Editing a minibinder against a SUMO-like domain

The starting design was a 76-residue minibinder that laid two helices, and the loop between them, against a Rad60/SUMO-like domain-containing protein from Paramecium primaurelia. The target sequence may represent only one domain of that protein.

Target: MFQSNLKTIIILPLNHNMMVELQSTTTVFELFESIKIHFKFEGSFKQWTCYSVSRQKWLNISEEIGNYQDEIFNVHIKSDLESQNEKIEDINIQIDIKDSGIIRKFQTIFKSNDVIQSVAQATLSYCQLSDQQDVAAVDLFIFGQPYNDKIKRFKSFSDLQIKNNTTIEARIRWIGG

Starting design: NEDEDVDLGDFNPDMSDFTEEEKAFVRKEMNDRMEALEKHAKEYGFSKESRKRILERAQKILFEHLRKEIEEKRKQ

In silico complex, binder last:
């Protein structure tokens, strides 16, 4: 039986495909940098998102993805040029973290053009779970509504009109490994 | 310690077939891109150890890309 180390990357909204062979410690960050190099994109990828089809979850930027077998990753790009016509402000967000019935809270500052996935990234960093992302995911809720689908996670704070000092709930979902 | 810049050591790709102008272009582009990438990786909170791996891998990818770009320019 042959086992492929090749990963399929679907780059949205352009619907381009590329295939990559990844090392076990390769992160989403490195994947994004490879995409920038390959397609000569300029600017930051802070507003990009990555979705694992087989694991049905949004991936954090620091997640190691090389051990995902037979995986398709959906990468949604958004250039800084697409965002430059917006007024960029600092917004303070309180993140209420729910992990197996335990609630932790912290506040941090985002740029108004950051995407909602940035909240998940900040949550994992605060919880010191950056090395355990293969077994943990973050589900996000704003005013009781889930922000976990691909369209909502790629939206910015300003796109969603999320105001300064808004509370976002982050639920840690533990995934069998 | 995690704020310290990564020491990448010597990256010595084969540039024997490049002109001195081409070598200068590659060295500048590599240096500029690695500096920006290190800053970007720090902003995302990667450890110094992780940033070293990231930058070392990125050097190889970027050099391969720059070589192809030089070869395409030679065809014009």
């Amino acid at each position: 039986m042959f086992q492929s180390n090749l990963k399929t990357i679907i780059i949205l909204p352009l619907n381009h495909n590329m295939m990559v062979e990844l090392q076990s410690t390769t992160t989403v960050f490195e994947l994004f940098e490879s995409i920038k190099i390959h397609f000569k994109f300029e600017g930051s990828f802070k507003q990009w998102t990555c979705y694992s089809v087989s694991r049905q979850k949004w991936l954090n930027i620091s997640e190691e993805i090389g051990n995902y077998q037979d995986e398709i990753f959906n990468v949604h790009i958004k250039s800084d040029l697409e965002s430059q016509n917006e007024k960029i402000e600092d917004i303070n967000i309180q993140i209420d973290i729910k992990d197996s019935g335990i609630i932790r809270k912290f506040q941090t500052i985002f740029k108004s053009n950051d995407v909602i996935q940035s909240v998940a990234q900040a949550t994992l960093s605060y919880c010191q779970l950056s090395d355990q992302q293969d077994v943990a995911a973050v589900d996000l809720f704003i005013f009781g509504q889930p922000y976990n689908d691909k369209i909502k996670r790629f939206k910015s704070f300003s796109d969603l009109q999320i105001k300064n000092n808004t509370t976002i709930e982050a639920r840690i979902r533990w995934i069998g490994g | 310690n995690e704020d310290e810049d990564v020491d990448l050591g010597d990256f010595n790709p084969d540039m024997s077939d490049f002109t001195e102008e081409e070598k200068a272009f590659v060295r500048k582009e590599m240096n500029d891109r690695m500096e920006a990438l290190e800053k970007h990786a720090k902003e995302y909170g990667f450890s110094k150890e992780s940033r070293k791996r990231i930058l070392e891998r990125a050097q190889k990818i970027l050099f391969e890309h720059l070589r192809k770009e030089i070869e395409e320019k030679r065809k014009q």

The binder's L37, H40, A41 and Y44 in the first helix, F46 in the loop and I54 in the second helix surrounded the target's F29. Further along the second helix, I61, L62 and H65 met the target's I37. The binder's R33 and R57 formed salt bridges with the target's E33 and E30, respectively.

All structures here were computed, and every verdict on binding came from assessing those models, not from measurement. Each mutant was made from the baseline, the best design up to that point, and compared with it. Edits always name binder residues.

The first mutant was Y44R, near the end of the first helix, where tyrosine lay against the target's F29 and I61. The edit was predicted to impair binding severely, and the mutant could not be placed on the target with confidence. A flexible, charged arginine was probably a poor substitute for an aromatic ring between hydrophobic side chains. The starting design remained the baseline.

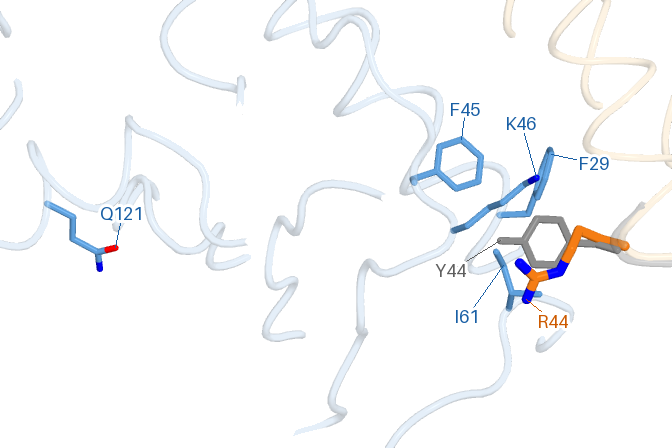
Y44R near the target's F29 and I61, with the old side chain in gray, the new one in orange and target residues in blue. Each close-up shows one of several predicted models, with close polar atoms joined by dashes; the text goes by what most predictions agree on, which may be fewer bonds.

I54R/H65Q changed the second helix in two places. I54 had touched the target's F29 and E30, and H65 its I37 and K40. The pair was expected to hurt badly, gave no reliable complex and was dropped. Putting a charge beside the target's F29 was a plausible cause, even with its E30 nearby, but the two edits were not separated.

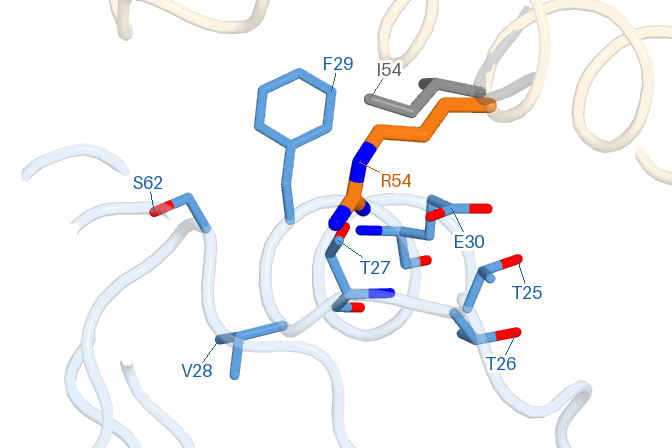
I54R near the target's F29 and E30, with the mutant laid onto the baseline's pose.

In R33M/F46L, the first edit replaced an arginine that paired with the target's E33 but also sat near its like-charged K36. The second replaced the loop phenylalanine, which contacted the target's T27, F29 and S62. Binding was predicted to be much impaired, with no dependable placement, and neither edit was kept. Methionine could form no salt bridge and leucine offered less surface than the ring, so either loss may have mattered.

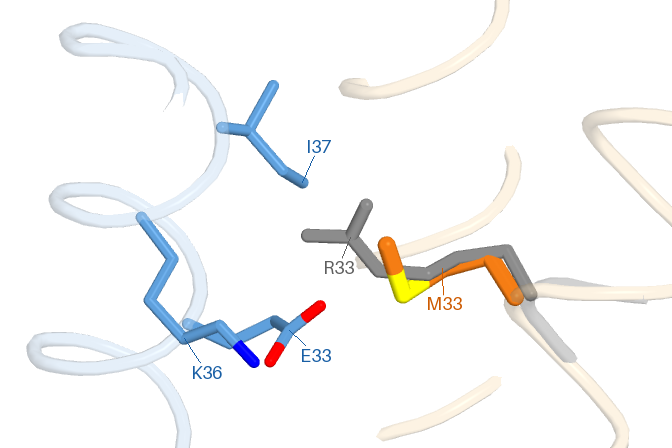
R33M near the target's E33, K36 and I37, with the mutant superimposed on the baseline's pose.

H40L altered a first-helix histidine that rested against the target's F29 and F45. This edit was predicted to improve binding greatly. Leucine kept those contacts and also reached the target's K46. A fully nonpolar side chain probably suited the two phenylalanines better than histidine, whose ring nitrogens need hydrogen-bond partners when buried. Leucine also favors helices, which may have contributed. The H40L mutant became the baseline.

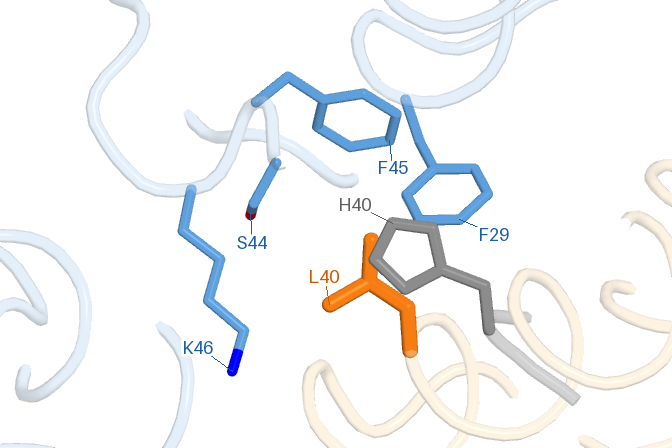
H40L beside the target's F29, F45 and K46.

Next came R53H in the second helix, where arginine leaned on the target's T25 in the baseline. The change was expected to hurt. Histidine lost that contact and only grazed the target's E30, suggesting that it was too short to do the arginine's job at this edge of the site. R53 was retained.

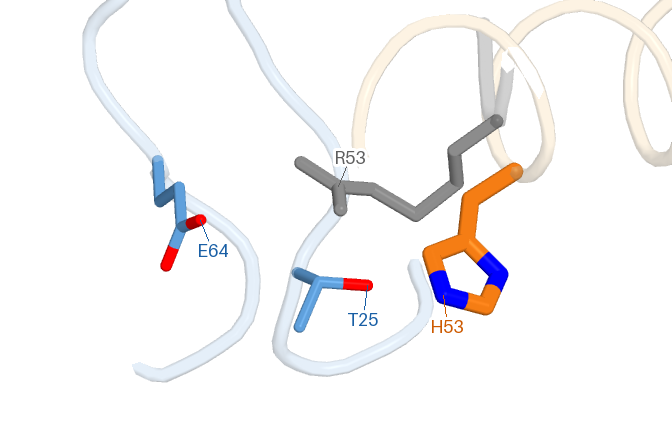
R53H with the target's T25 and E64.

R57Y/H65N replaced two second-helix residues. R57 had hydrogen-bonded to the target's Q23 and T25 and formed a salt bridge with its E30, while H65 touched its I37. The prediction was for heavily impaired binding, and no trustworthy arrangement of the chains emerged. Tyrosine could hardly have reproduced the arginine's charged network, although asparagine, a poor helix former, may have shared the blame. The baseline stood.

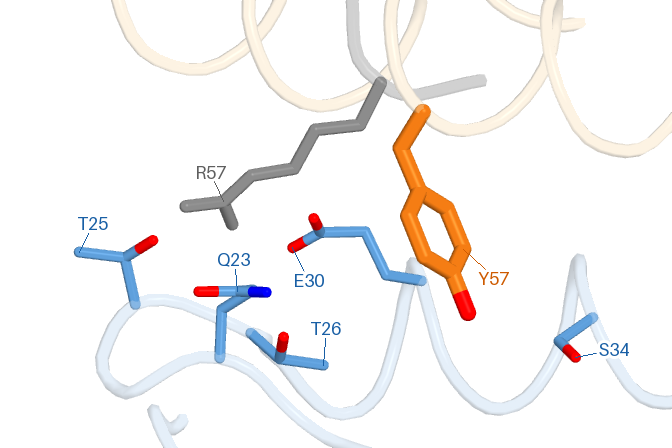
R57Y near the target's Q23, T25 and E30.

R33Q/F46Y exchanged the arginine paired with the target's E33 and the phenylalanine lying against its F29 and S62. Together these edits were expected to hurt considerably, and they were set aside. The model was too uncertain to show new contacts. Glutamine removed a charge and tyrosine added a hydroxyl that may not have fitted, but their effects could not be told apart.

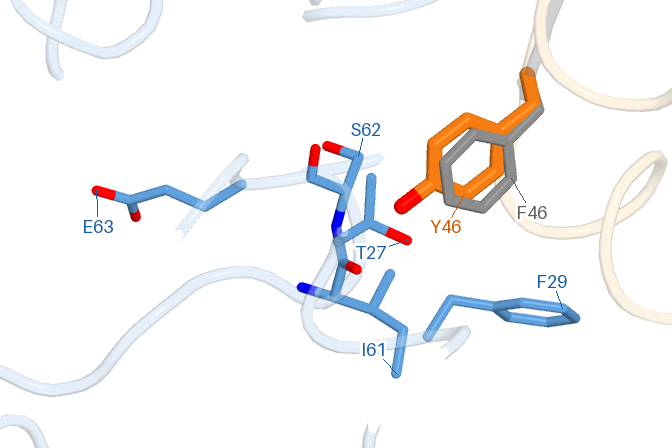
F46Y near the target's T27, F29 and S62, with the mutant overlaid on the baseline's pose.

I61Q changed a second-helix isoleucine in contact with the target's I37. Predicted binding stayed about the same. Glutamine still touched that residue and added a hydrogen bond to the target's S34. The new bond may have offset the loss of hydrophobic character, as can happen at a partly exposed position. The baseline kept I61.

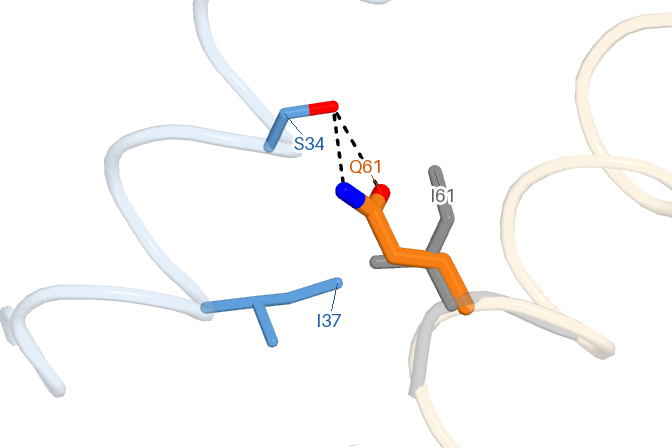
I61Q beside the target's S34 and I37.

Y44F removed the hydroxyl from the ring that met the target's F29 and I61. It was expected neither to help nor to hurt appreciably. Phenylalanine held those contacts and reached the target's K46. Elsewhere, the binder's L37 gained the target's F45, and the binder's R33 lost its salt bridge. Read alongside Y44R, this suggested that the ring mattered and the hydroxyl was dispensable. The edit was not carried forward.

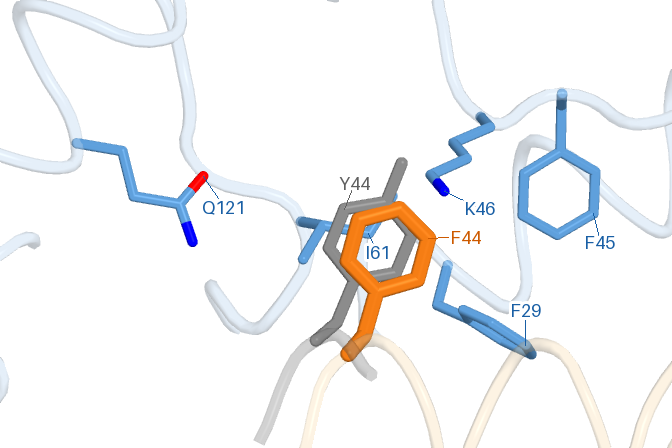
Y44F with the target's F29, K46 and I61.

L40Q/F46S replaced a leucine touching the target's F29, F45 and K46 and a phenylalanine touching its F29 and S62. These edits were predicted to impair binding sharply, and the binder found no convincing position. Both put polar groups in place of the hydrophobic cover around the target's F29, which was the likely reason, though their shares were unknown. Both were discarded.

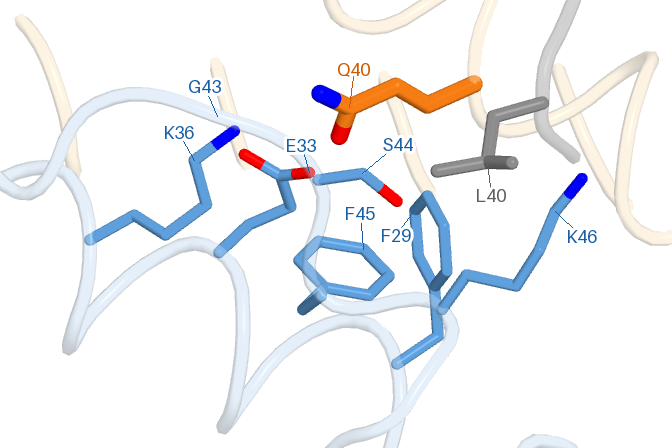
L40Q near the target's F29, F45 and K46.

H65V substituted valine for the second-helix histidine next to the target's I37. The predicted effect on binding was negligible. Valine kept that contact and also touched the target's H38, so a small hydrophobic side chain apparently served as well as histidine here. The baseline did not change.

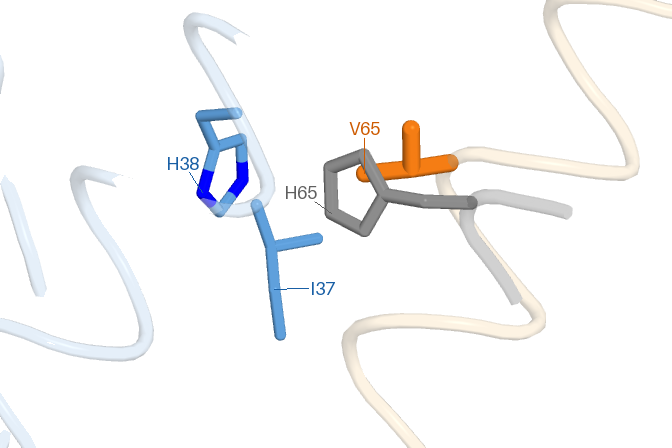
H65V beside the target's I37 and H38.

R33W put tryptophan in place of the first-helix arginine that paired with the target's E33. This mutant was expected to bind much more weakly and was not kept. The ring lay against the target's K36 and I37, with no salt bridge. Since the Y44F mutant had lost the same bridge at no evident cost, that loss was probably not the whole explanation. A bulky ring may simply have suited this charged patch poorly.

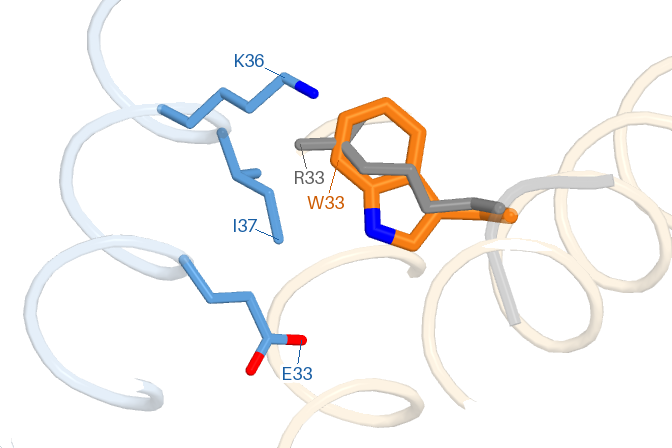
R33W with the target's E33, K36 and I37.

L40Q/R57S combined an edit at the leucine beside the target's F29, F45 and K46 with one at the arginine bonded to its Q23, T25 and E30. A large impairment of binding was predicted, with no credible docking, so the baseline held. Glutamine presumably weakened the hydrophobic contact, while serine was too short to replace the polar network. L40Q was never tested alone, so its own cost stayed uncertain.

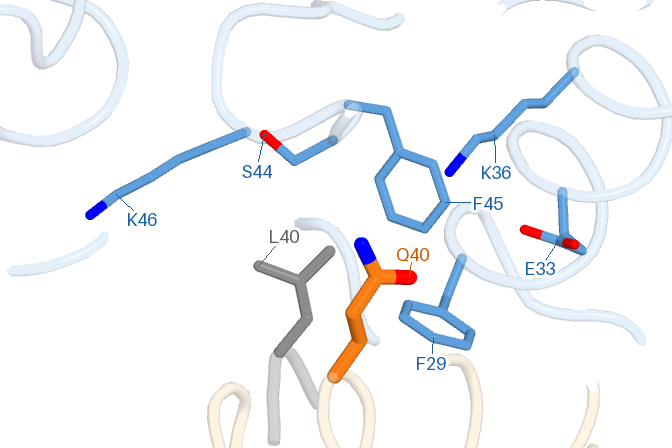
L40Q close to the target's F29, F45 and K46.

R33E/H65V reversed the charge of the arginine paired with the target's E33 and replaced the histidine touching its I37. The combination was predicted to improve binding. The binder's new E33 formed a salt bridge with the target's K36, although it also lay against the target's like-charged E33. V65 stayed on the target's I37, and the binder's L37 gained the target's F45.

Because H65V alone had made little difference to the same baseline, the gain probably came from R33E, by itself or in concert with the valine. Pairing with the target's lysine apparently outweighed repulsion from its glutamate. Both edits entered the baseline.

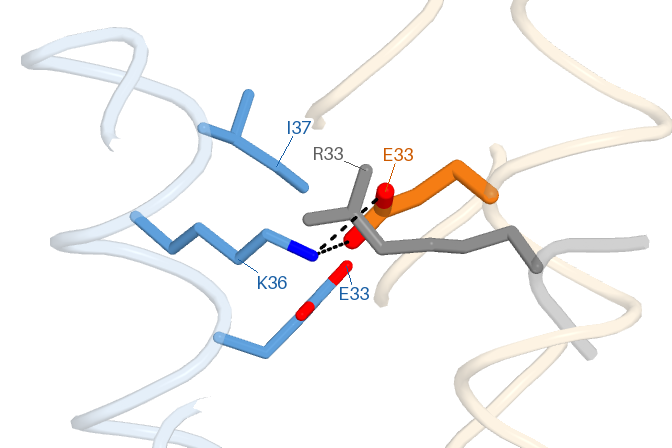
R33E beside the target's E33, K36 and I37.

E33Y replaced that binder glutamate, which touched the target's E33 and paired with its K36. The edit was expected to hurt a great deal and was dropped. Tyrosine settled against the target's K36 and I37 without a salt bridge, much as tryptophan had. Both results suggested that aromatic contact could not stand in for a charged side chain here.

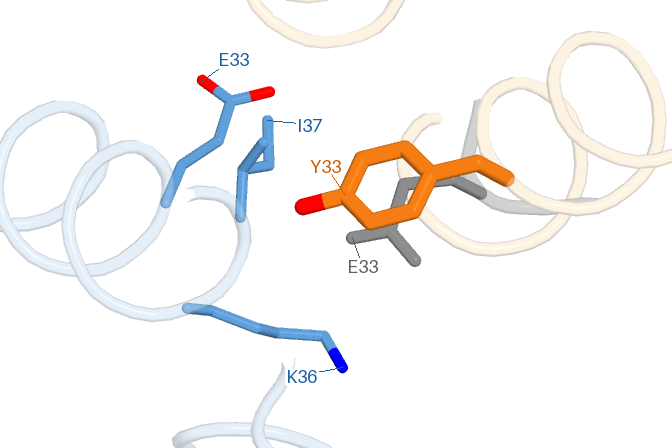
E33Y with the target's E33, K36 and I37.

The best design overall carried R33E/H40L/H65V. Its binding was predicted to be greatly improved over the start, and its interface was modelled with confidence.

Final design: NEDEDVDLGDFNPDMSDFTEEEKAFVRKEMNDEMEALEKLAKEYGFSKESRKRILERAQKILFEVLRKEIEEKRKQ

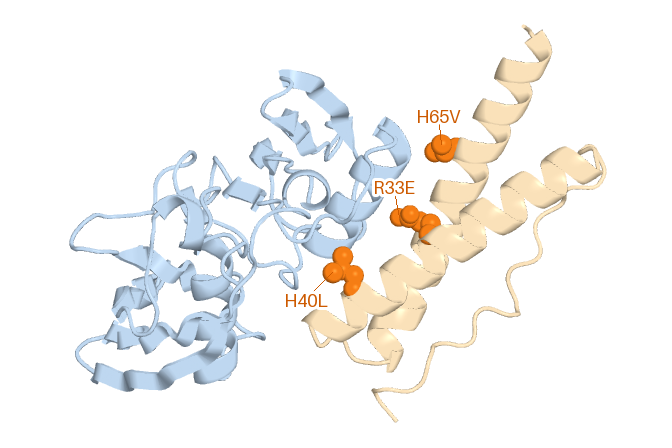
The whole final complex, with the target in pale blue, the binder in pale orange and the side chains that differ from the start as orange spheres.

Above all, the predictions favored hydrophobic cover around the target's F29 and F45. Leucine at binder position 40 gave the largest predicted gain, and position 44 accepted tyrosine or phenylalanine but not arginine. The binder's L37, A41, F46 and I54 completed this cluster. F46 and I54 looked worth preserving, though they were only changed alongside other edits. The contacts with the target's I37 were more forgiving, tolerating glutamine at binder position 61 and valine at 65.

Around this core, the predictions favored charged side chains with a partner in reach. Binder position 33 did best with glutamate facing the target's K36. R57 linked to the target's Q23, T25 and E30, again with evidence only from paired edits, and arginine was preferred to histidine at binder position 53. The final model also paired the binder's E43 and E69 with the target's K46 and K40, respectively, though neither position was tested. The changes to avoid were aromatic rings at binder position 33, charged or polar replacements in the cluster around the target's F29, and probably the loss of the binder's R57.